Q: What chemical problem does this site pose?

A: The target is a bacterial toxin of the RelE family, and its largely helical face mixes exposed hydrophobic side chains with charged ones. A binder has to cover the greasy surface while leaving the charges with water or suitable partners. All structures and binding outcomes here are computed, not measured.

Q: The target sequence is MRIKWLRQALLDLDEVESYIARDNPVAAIGVVTKIVKMVSVLEKQPGLGRPGRVPGSKELVIPDTPFIVPYRVKDGLVQVLRVYHTSRRWPDNI

The starting nanobody, numbered sequentially rather than by an antibody scheme, is EVQLVESGGGVVQPGGSLRLSCVASRITYKLQMVAWYRQTPGNQRDWLATILRSGISVYADSVKGRFTVSRDNAKNTVYLQMNSLRPEDTALYYCRDEERDYWGQGTLVTVSS

Here is the predicted structure of the unmutated complex.
């Protein structure tokens, strides 16, 4: 199943990198690379994530990081919706 | 007003290579997160690749392994290296600054024998 990164998810990913890079540029690249690699697994395993807070969505937990990746399967695609830090205040509907 | 400008398109034989460039129309505008798209007549623009400010990149499956996006921040330029070109890669190629939603006019790539 093909993966489509929605624009907001790519913007989130860029923001994650910038945030970490203020203190540790090498770690920022490592974390973003790990997120991208873990998302690529959804191509063959679209059901890997846990149920999301929004009905019809799933969440991919990124190991050894505070990040999760909300996504959904729609129109035969894995749509990557966002990249969230778990310590940020989470909206009730996402 | 900022526009993006693509260059490097042309006619190439199957199996050939091209490198596209993307710059901003104003020298003071630093490119942020930049994506490449392509469009064939009668179709929507297809996303190909995105490069983050850091140089980390994400690719569509259709071009993974053949296309490489890169950037030179000193020149404020983003590149698309296209290798192993096929006739189905014939399209109008656009770059887009995803943060500000600025587009280029496109550069034509034709792959034919």
């Amino acid at each position: 199943m093909r993966i489509k990164w929605l624009r907001q998810a790519l913007l989130d990913l860029d923001e994650v990198e910038s945030y970490i890079a203020r203190d540790n540029p090498v770690a920022a690249i490592g974390v973003v690379t790990k997120i991208v690699k873990m998302v690529s697994v959804l191509e063959k395993q679209p059901g890997l994530g846990r149920p999301g807070r929004v009905p019809g969505s799933k969440e991919l937990v990124i190991p050894d990081t505070p990040f999760i990746v909300p996504y959904r399967v729609k129109d035969g695609l894995v749509q990557v919706l966002r990249v969230y830090h778990t310590s940020r205040r989470w909206p009730d509907n996402i | 007003e900022v526009q993006l400008v693509e260059s490097g398109g042309g006619v190439v034989q199957p199996g050939g290579s091209l490198r596209l460039s993307c710059v901003a129309s104003r020298i003071t505008y630093k490119l942020q997160m930049v994506a490449w798209y392509r469009q064939t007549p009668g179709n929507q623009r297809d996303w190909l690749a995105t490069i983050l400010r850091s140089g980390i990149s994400v690719y569509a499956d259709s071009v993974k392994g053949r296309f490489t996006v890169s950037r030179d921040n000193a020149k404020n330029t983003v590149y698309l290296q296209m290798n192993s070109l096929r006739p189905e890669d014939t399209a109008l190629y656009y770059c887009r600054d995803e943060e500000r939603d600025y587009w280029g006019q496109g550069t034509l790539v034709t792959v034919s024998s």

Each trial alters the template, the best design so far. Should I prioritize V58→Y?

A: No, predicted binding falls sharply. The binder's V58, in CDR2, packs against the target's W5 and V36, and with tyrosine no reliable pose emerges. The ring is probably too large for the space.

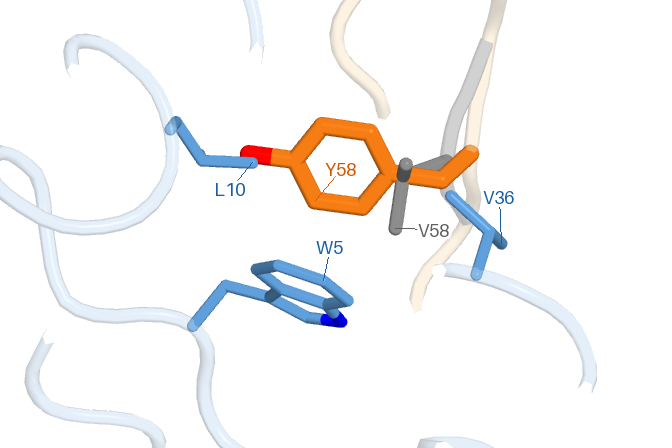
V58→Y laid onto the template's pose near W5, L10 and V36, with the old side chain gray, the new one orange and target residues blue. These views use one predicted model apiece and draw its polar contacts as dashes; only those that persist from model to model count as bonds in the text.

Q: Does M33→L leave the target bound more firmly?

A: Yes, more firmly in the prediction, so it enters the template. Methionine at this CDR1 position lies against the target's L10 and L11; leucine keeps both and also touches D14. A less flexible, branched side chain may fit this patch more snugly.

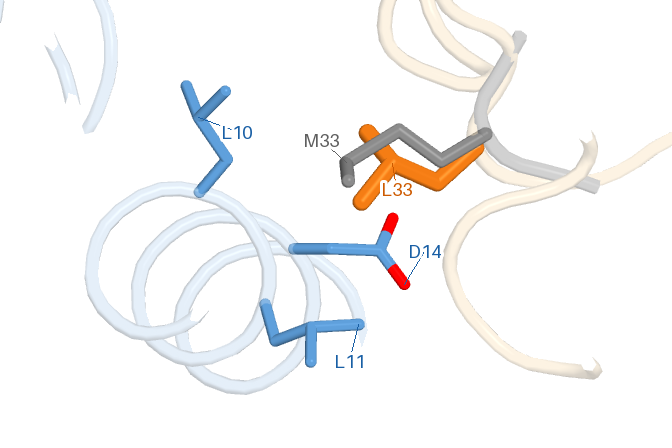
M33→L beside the target's L10, L11 and D14.

Q: Is the V58→R variant better, worse or a tie?

A: Far worse, as modelled. Valine's packing on the target's W5 and V36 gives way to a complex with no dependable pose. A long, charged side chain presumably suits this hydrophobic spot poorly.

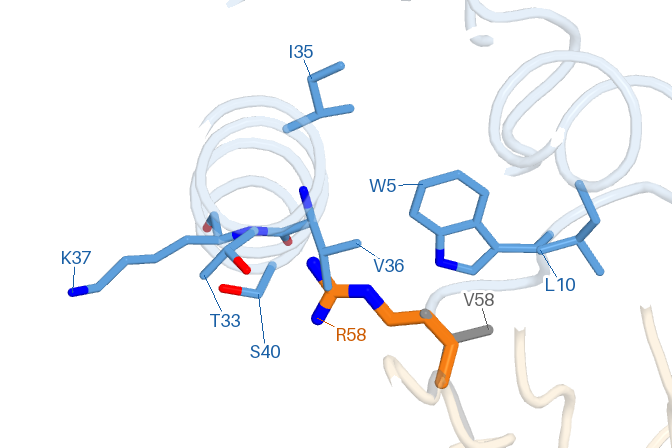
V58→R laid onto the template's pose, near target residues including W5, L10 and V36.

Q: How would you rate L33→R?

A: Very harmful, by prediction. Leucine covers the target's L10, L11 and D14, whereas arginine yields no trustworthy pose. Although D14 offers an opposite charge, placing a cation against two leucines likely costs too much.

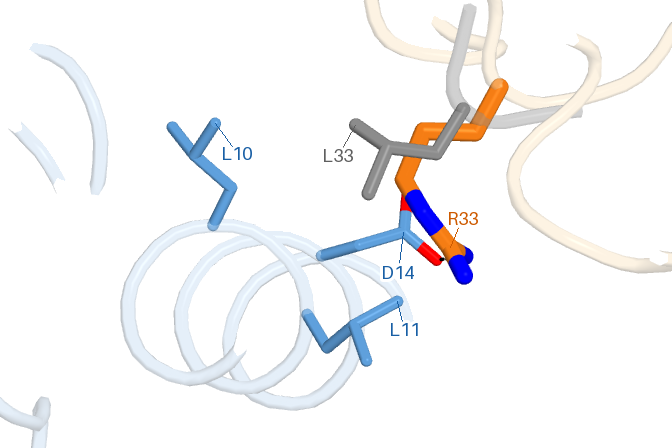
L33→R with the target's L10, L11 and D14.

Q: Would V58→L bind weaker or stronger than the template?

A: Weaker, the prediction says. Leucine meets the same target residues, W5 and V36, so the contacts alone do not explain it. With all three larger replacements losing, valine's compact shape seems to matter.

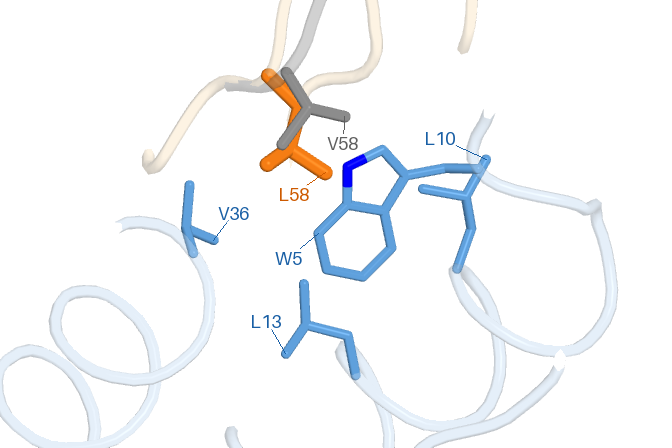
V58→L among the target's W5, L10, L13 and V36.

Q: Should I prioritize I56→L?

A: No, computed binding falls. Isoleucine in CDR2 rests on the target's I29 and V32, but leucine reaches only V32. Moving the branch point apparently sacrifices part of the hydrophobic fit.

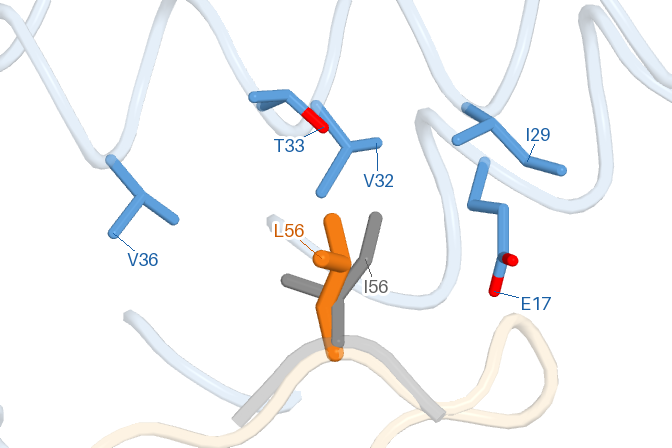
I56→L near target residues including I29 and V32.

Q: Is the target held more firmly with Q32→R?

A: Yes, it is predicted to be, and the template takes R32. Neither side chain at this CDR1 position makes a steady target contact, so the cause is unclear. Longer-range attraction to the target's acidic residues is one possibility.

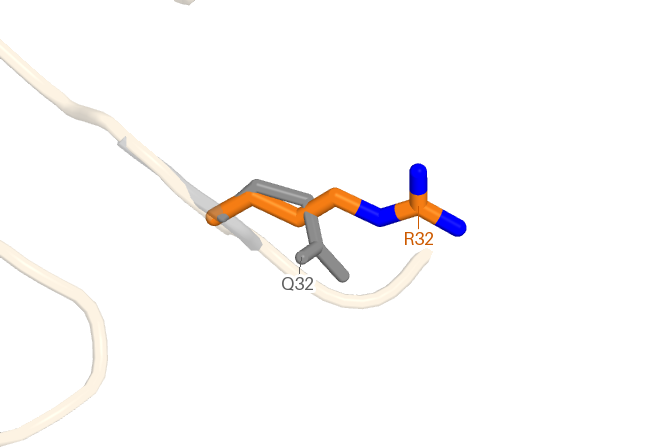
Q32→R, with no target residue close enough to be drawn.

Q: Which tag fits E99→R: better, worse or tie?

A: Better, as computed, and it is carried forward. The CDR3 glutamate sits near the target's D14, like charge against like. Arginine instead forms salt bridges with D14 and E15 and packs on L11, plausibly turning repulsion into attraction. The binder's R32 now rests against D14, while its R53 gives up a salt bridge to D14 and a hydrogen bond to S18.

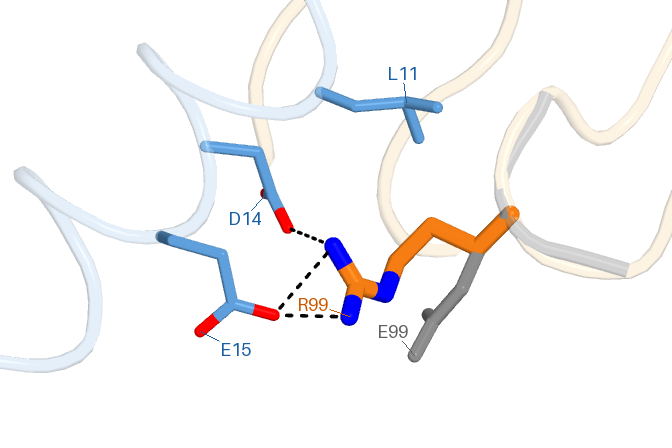
E99→R with the target's L11, D14 and E15.

Q: How does S54→T rate?

A: Harmful, in the prediction. This CDR2 serine hydrogen-bonds to the target's E17 and touches I29. Threonine keeps both interactions and adds packing on E17, so no lost contact accounts for the drop. Its extra methyl may crowd the site.

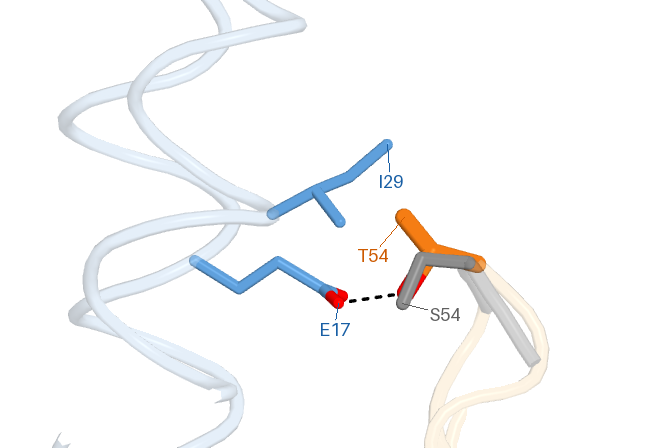
S54→T beside the target's E17 and I29.

Q: Would S54→H bind weaker or stronger?

A: Weaker is the expectation. Histidine also keeps the hydrogen bond to the target's E17 and packs on E17 and I29, while the binder's R32 gains a salt bridge to E15. Those additions bring no benefit, again suggesting limited room.

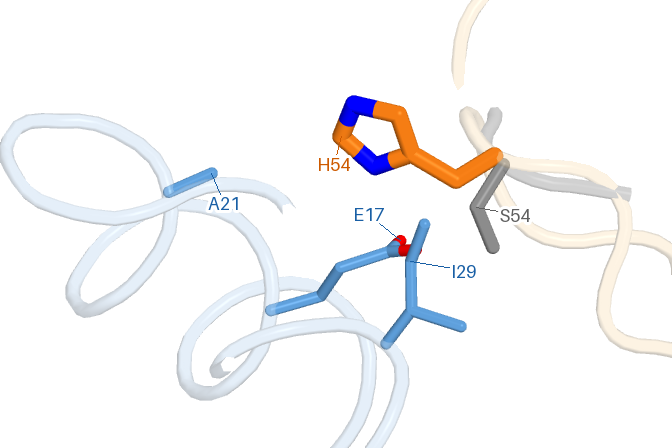
S54→H near the target's E17, A21 and I29.

Q: Does R32→K deserve priority?

A: Not particularly; predicted binding is about unchanged, and R32 stays. In this template, arginine packs and forms a salt bridge with the target's D14 and hydrogen-bonds to S18. Lysine makes no steady contact, but the binder's R53 regains its bridge to D14, which may compensate.

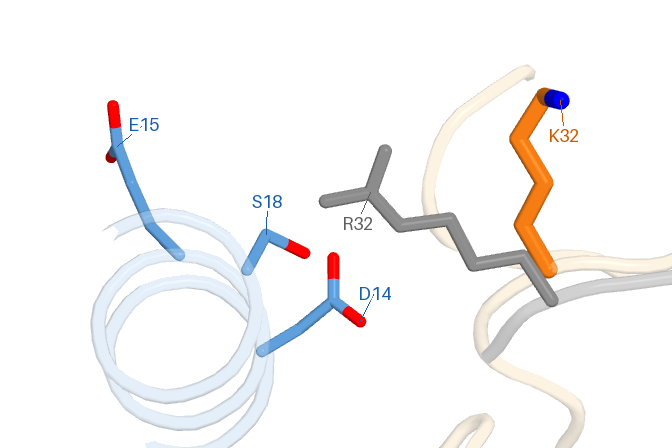
R32→K with the target's D14, E15 and S18.

Q: Does the reversal, R32→Q, hold the target more firmly?

A: No, about as firmly, as modelled, so the template stands. Glutamine loses the contacts with the target's D14 and S18, and the binder's R53 again pairs with D14. The earlier advantage of R32 is no longer evident, perhaps because R99 now serves the acidic patch.

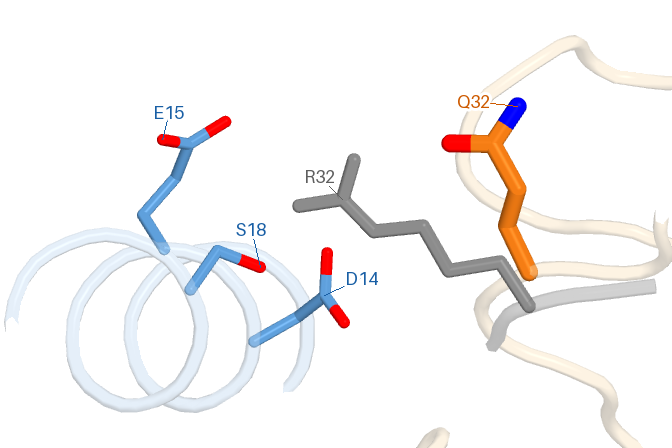
R32→Q with the target's D14, E15 and S18.

Q: Better, worse or tie for R96→D?

A: Worse, by prediction. The CDR3 arginine packs against the target's R7 despite their like charges. Aspartate makes no steady contact, and a new salt bridge from the binder's D101 to R7 does not rescue the variant. The packing may be worth more than the repulsion costs.

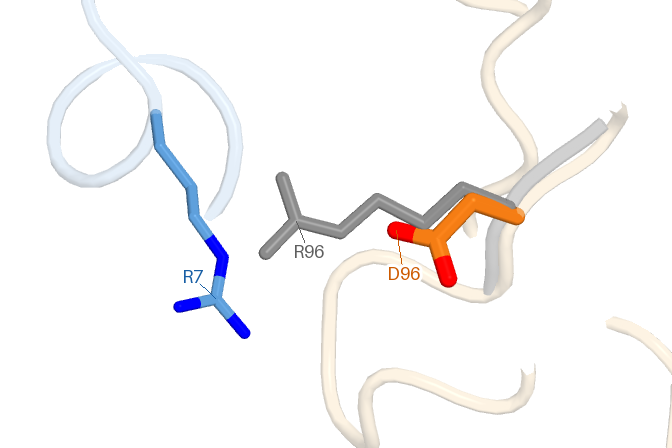
R96→D near the target's R7.

Q: What is your rating of S54→K?

A: Very harmful, as computed. Lysine touches the target's E17 and I29 but loses serine's hydrogen bond and forms no salt bridge with E17. The binder's R32 also loses contacts with D14 and S18 as R53 gains them. Extra bulk plus the missing bond could explain the steep fall.

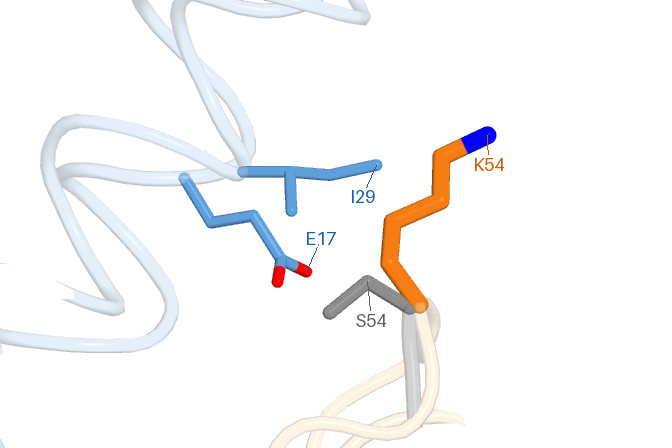
S54→K beside the target's E17 and I29.

Q: Would L52→E bind weaker or stronger?

A: Much weaker, the model indicates. This CDR2 leucine packs on the target's L13 and E17; glutamate keeps only L13. The pose shifts, and despite some new contacts, the binder's W47 leaves W5 and L10 and its S54 loses the bond to E17. A carboxylate is probably unwelcome so close to the target's D14 and E17.

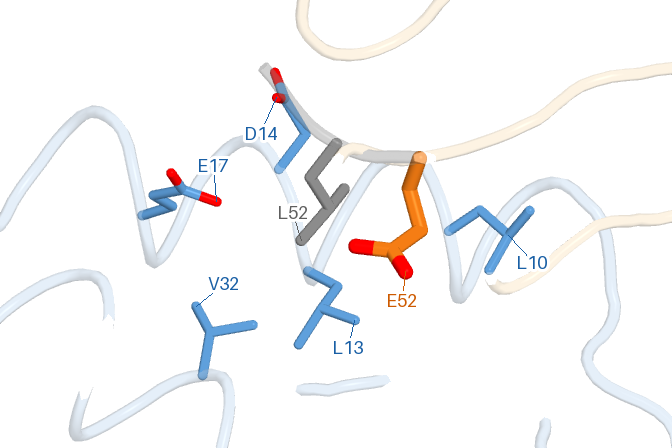
L52→E among the target's L10, L13, D14, E17 and V32.

Q: Should I prioritize L52→Y?

A: No, predicted binding drops steeply. Tyrosine keeps the target's L13, trades E17 for D14 and hydrogen-bonds to the backbone of L10. Like glutamate, it brings a different shape and a polar tip to a spot that seems to suit an aliphatic side chain.

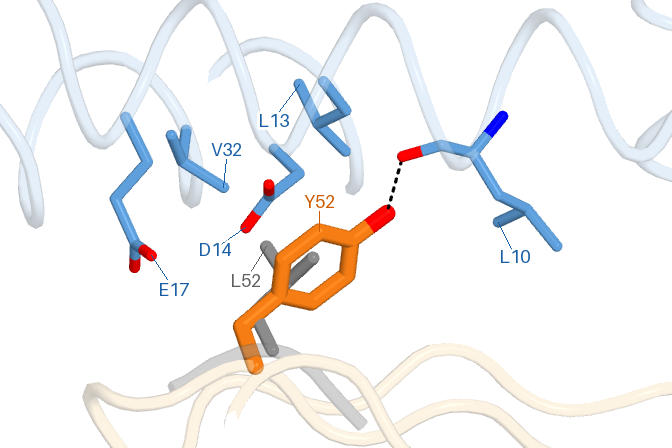
L52→Y among the target's L10, L13, D14, E17 and V32.

Q: Does D101→N give a firmer hold?

A: No, the computed hold is about the same, and D101 stays. Both side chains at this CDR3 position only graze the target's R7, so the charge appears to contribute little.

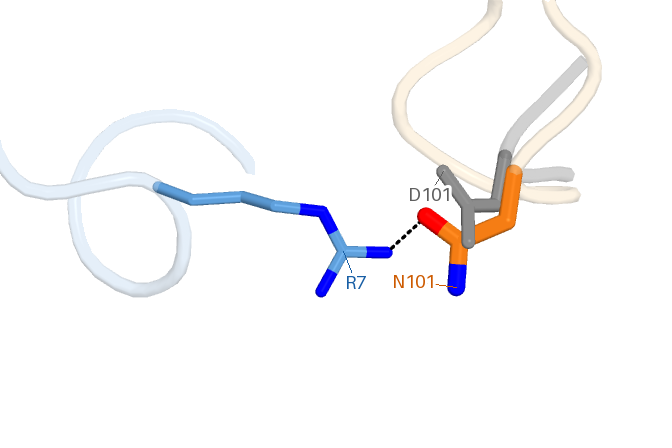
D101→N near the target's R7.

Q: How would you tag R53→V?

A: A predicted tie, leaving the template unchanged. In CDR2, arginine now just brushes the target's E17, and valine just brushes D14 and E17. With the binder's R99 engaging D14, this charge looks dispensable.

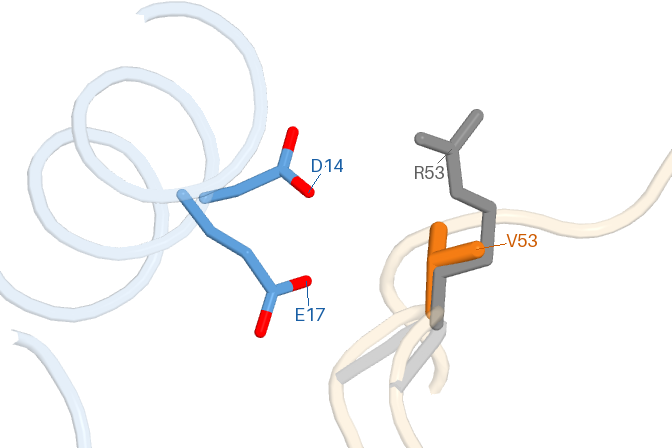
R53→V near the target's D14 and E17.

Q: How do you rate L33→F?

A: Very harmful, according to the prediction. Phenylalanine touches the target's L10, L11 and D14 just as leucine does, but the binder's R32 loses its packing on D14 and R99 its packing on L11. The ring may push these neighbors aside.

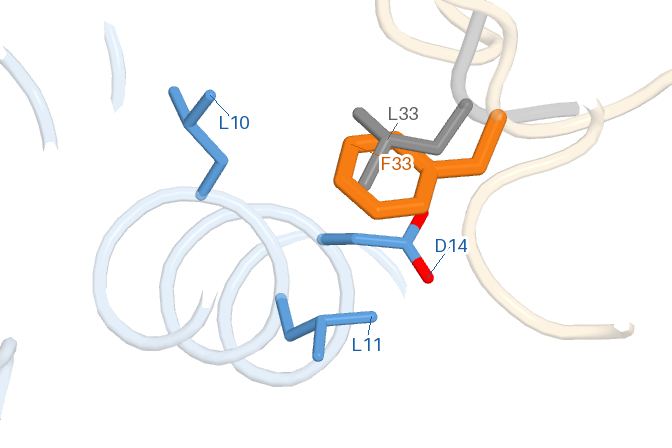
L33→F with the target's L10, L11 and D14.

Q: Which design is best overall?

A: The one carrying Q32→R/M33→L/E99→R. It is predicted to bind far better than the start, with a confidently modelled interface.

Its sequence is EVQLVESGGGVVQPGGSLRLSCVASRITYKLRLVAWYRQTPGNQRDWLATILRSGISVYADSVKGRFTVSRDNAKNTVYLQMNSLRPEDTALYYCRDERRDYWGQGTLVTVSS

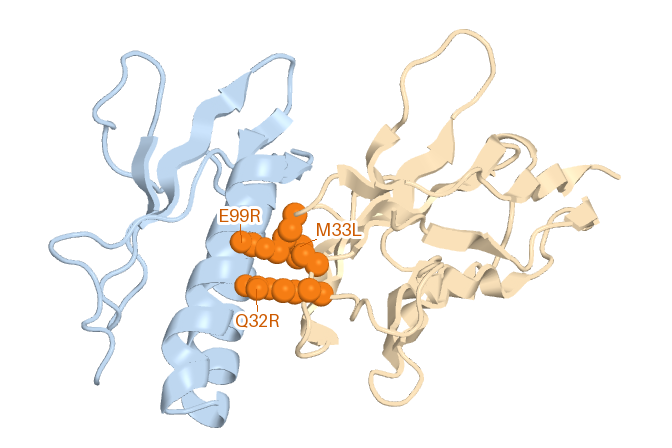
The final complex, with the target pale blue, the binder pale orange and the side chains that differ from the start as orange spheres.

Q: What does this target want from a binder?

A: The predictions favor closely fitted aliphatic side chains at the center: the binder's L33 on the target's L10 and L11, L52 on L13, I56 on I29 and V32, and V58 on W5 and V36. The binder's W47 and T50 add packing on L10, though neither is varied here.

Around that center, they favor arginine at binder position 99 facing the target's D14 and E15, and a small serine at 54 bonding to E17. The target's R7 is met by the binder's R96 and by a salt bridge and backbone hydrogen bond from the untested E98. Once R99 is present, binder positions 32, 53 and 101 tolerate the substitutions tried.

They disfavor aromatic or charged side chains at 33, 52 and 58, larger residues at 54, and aspartate at 96. Even leucine in place of I56 or V58 lowers predicted binding, so shape appears to count as much as hydrophobicity.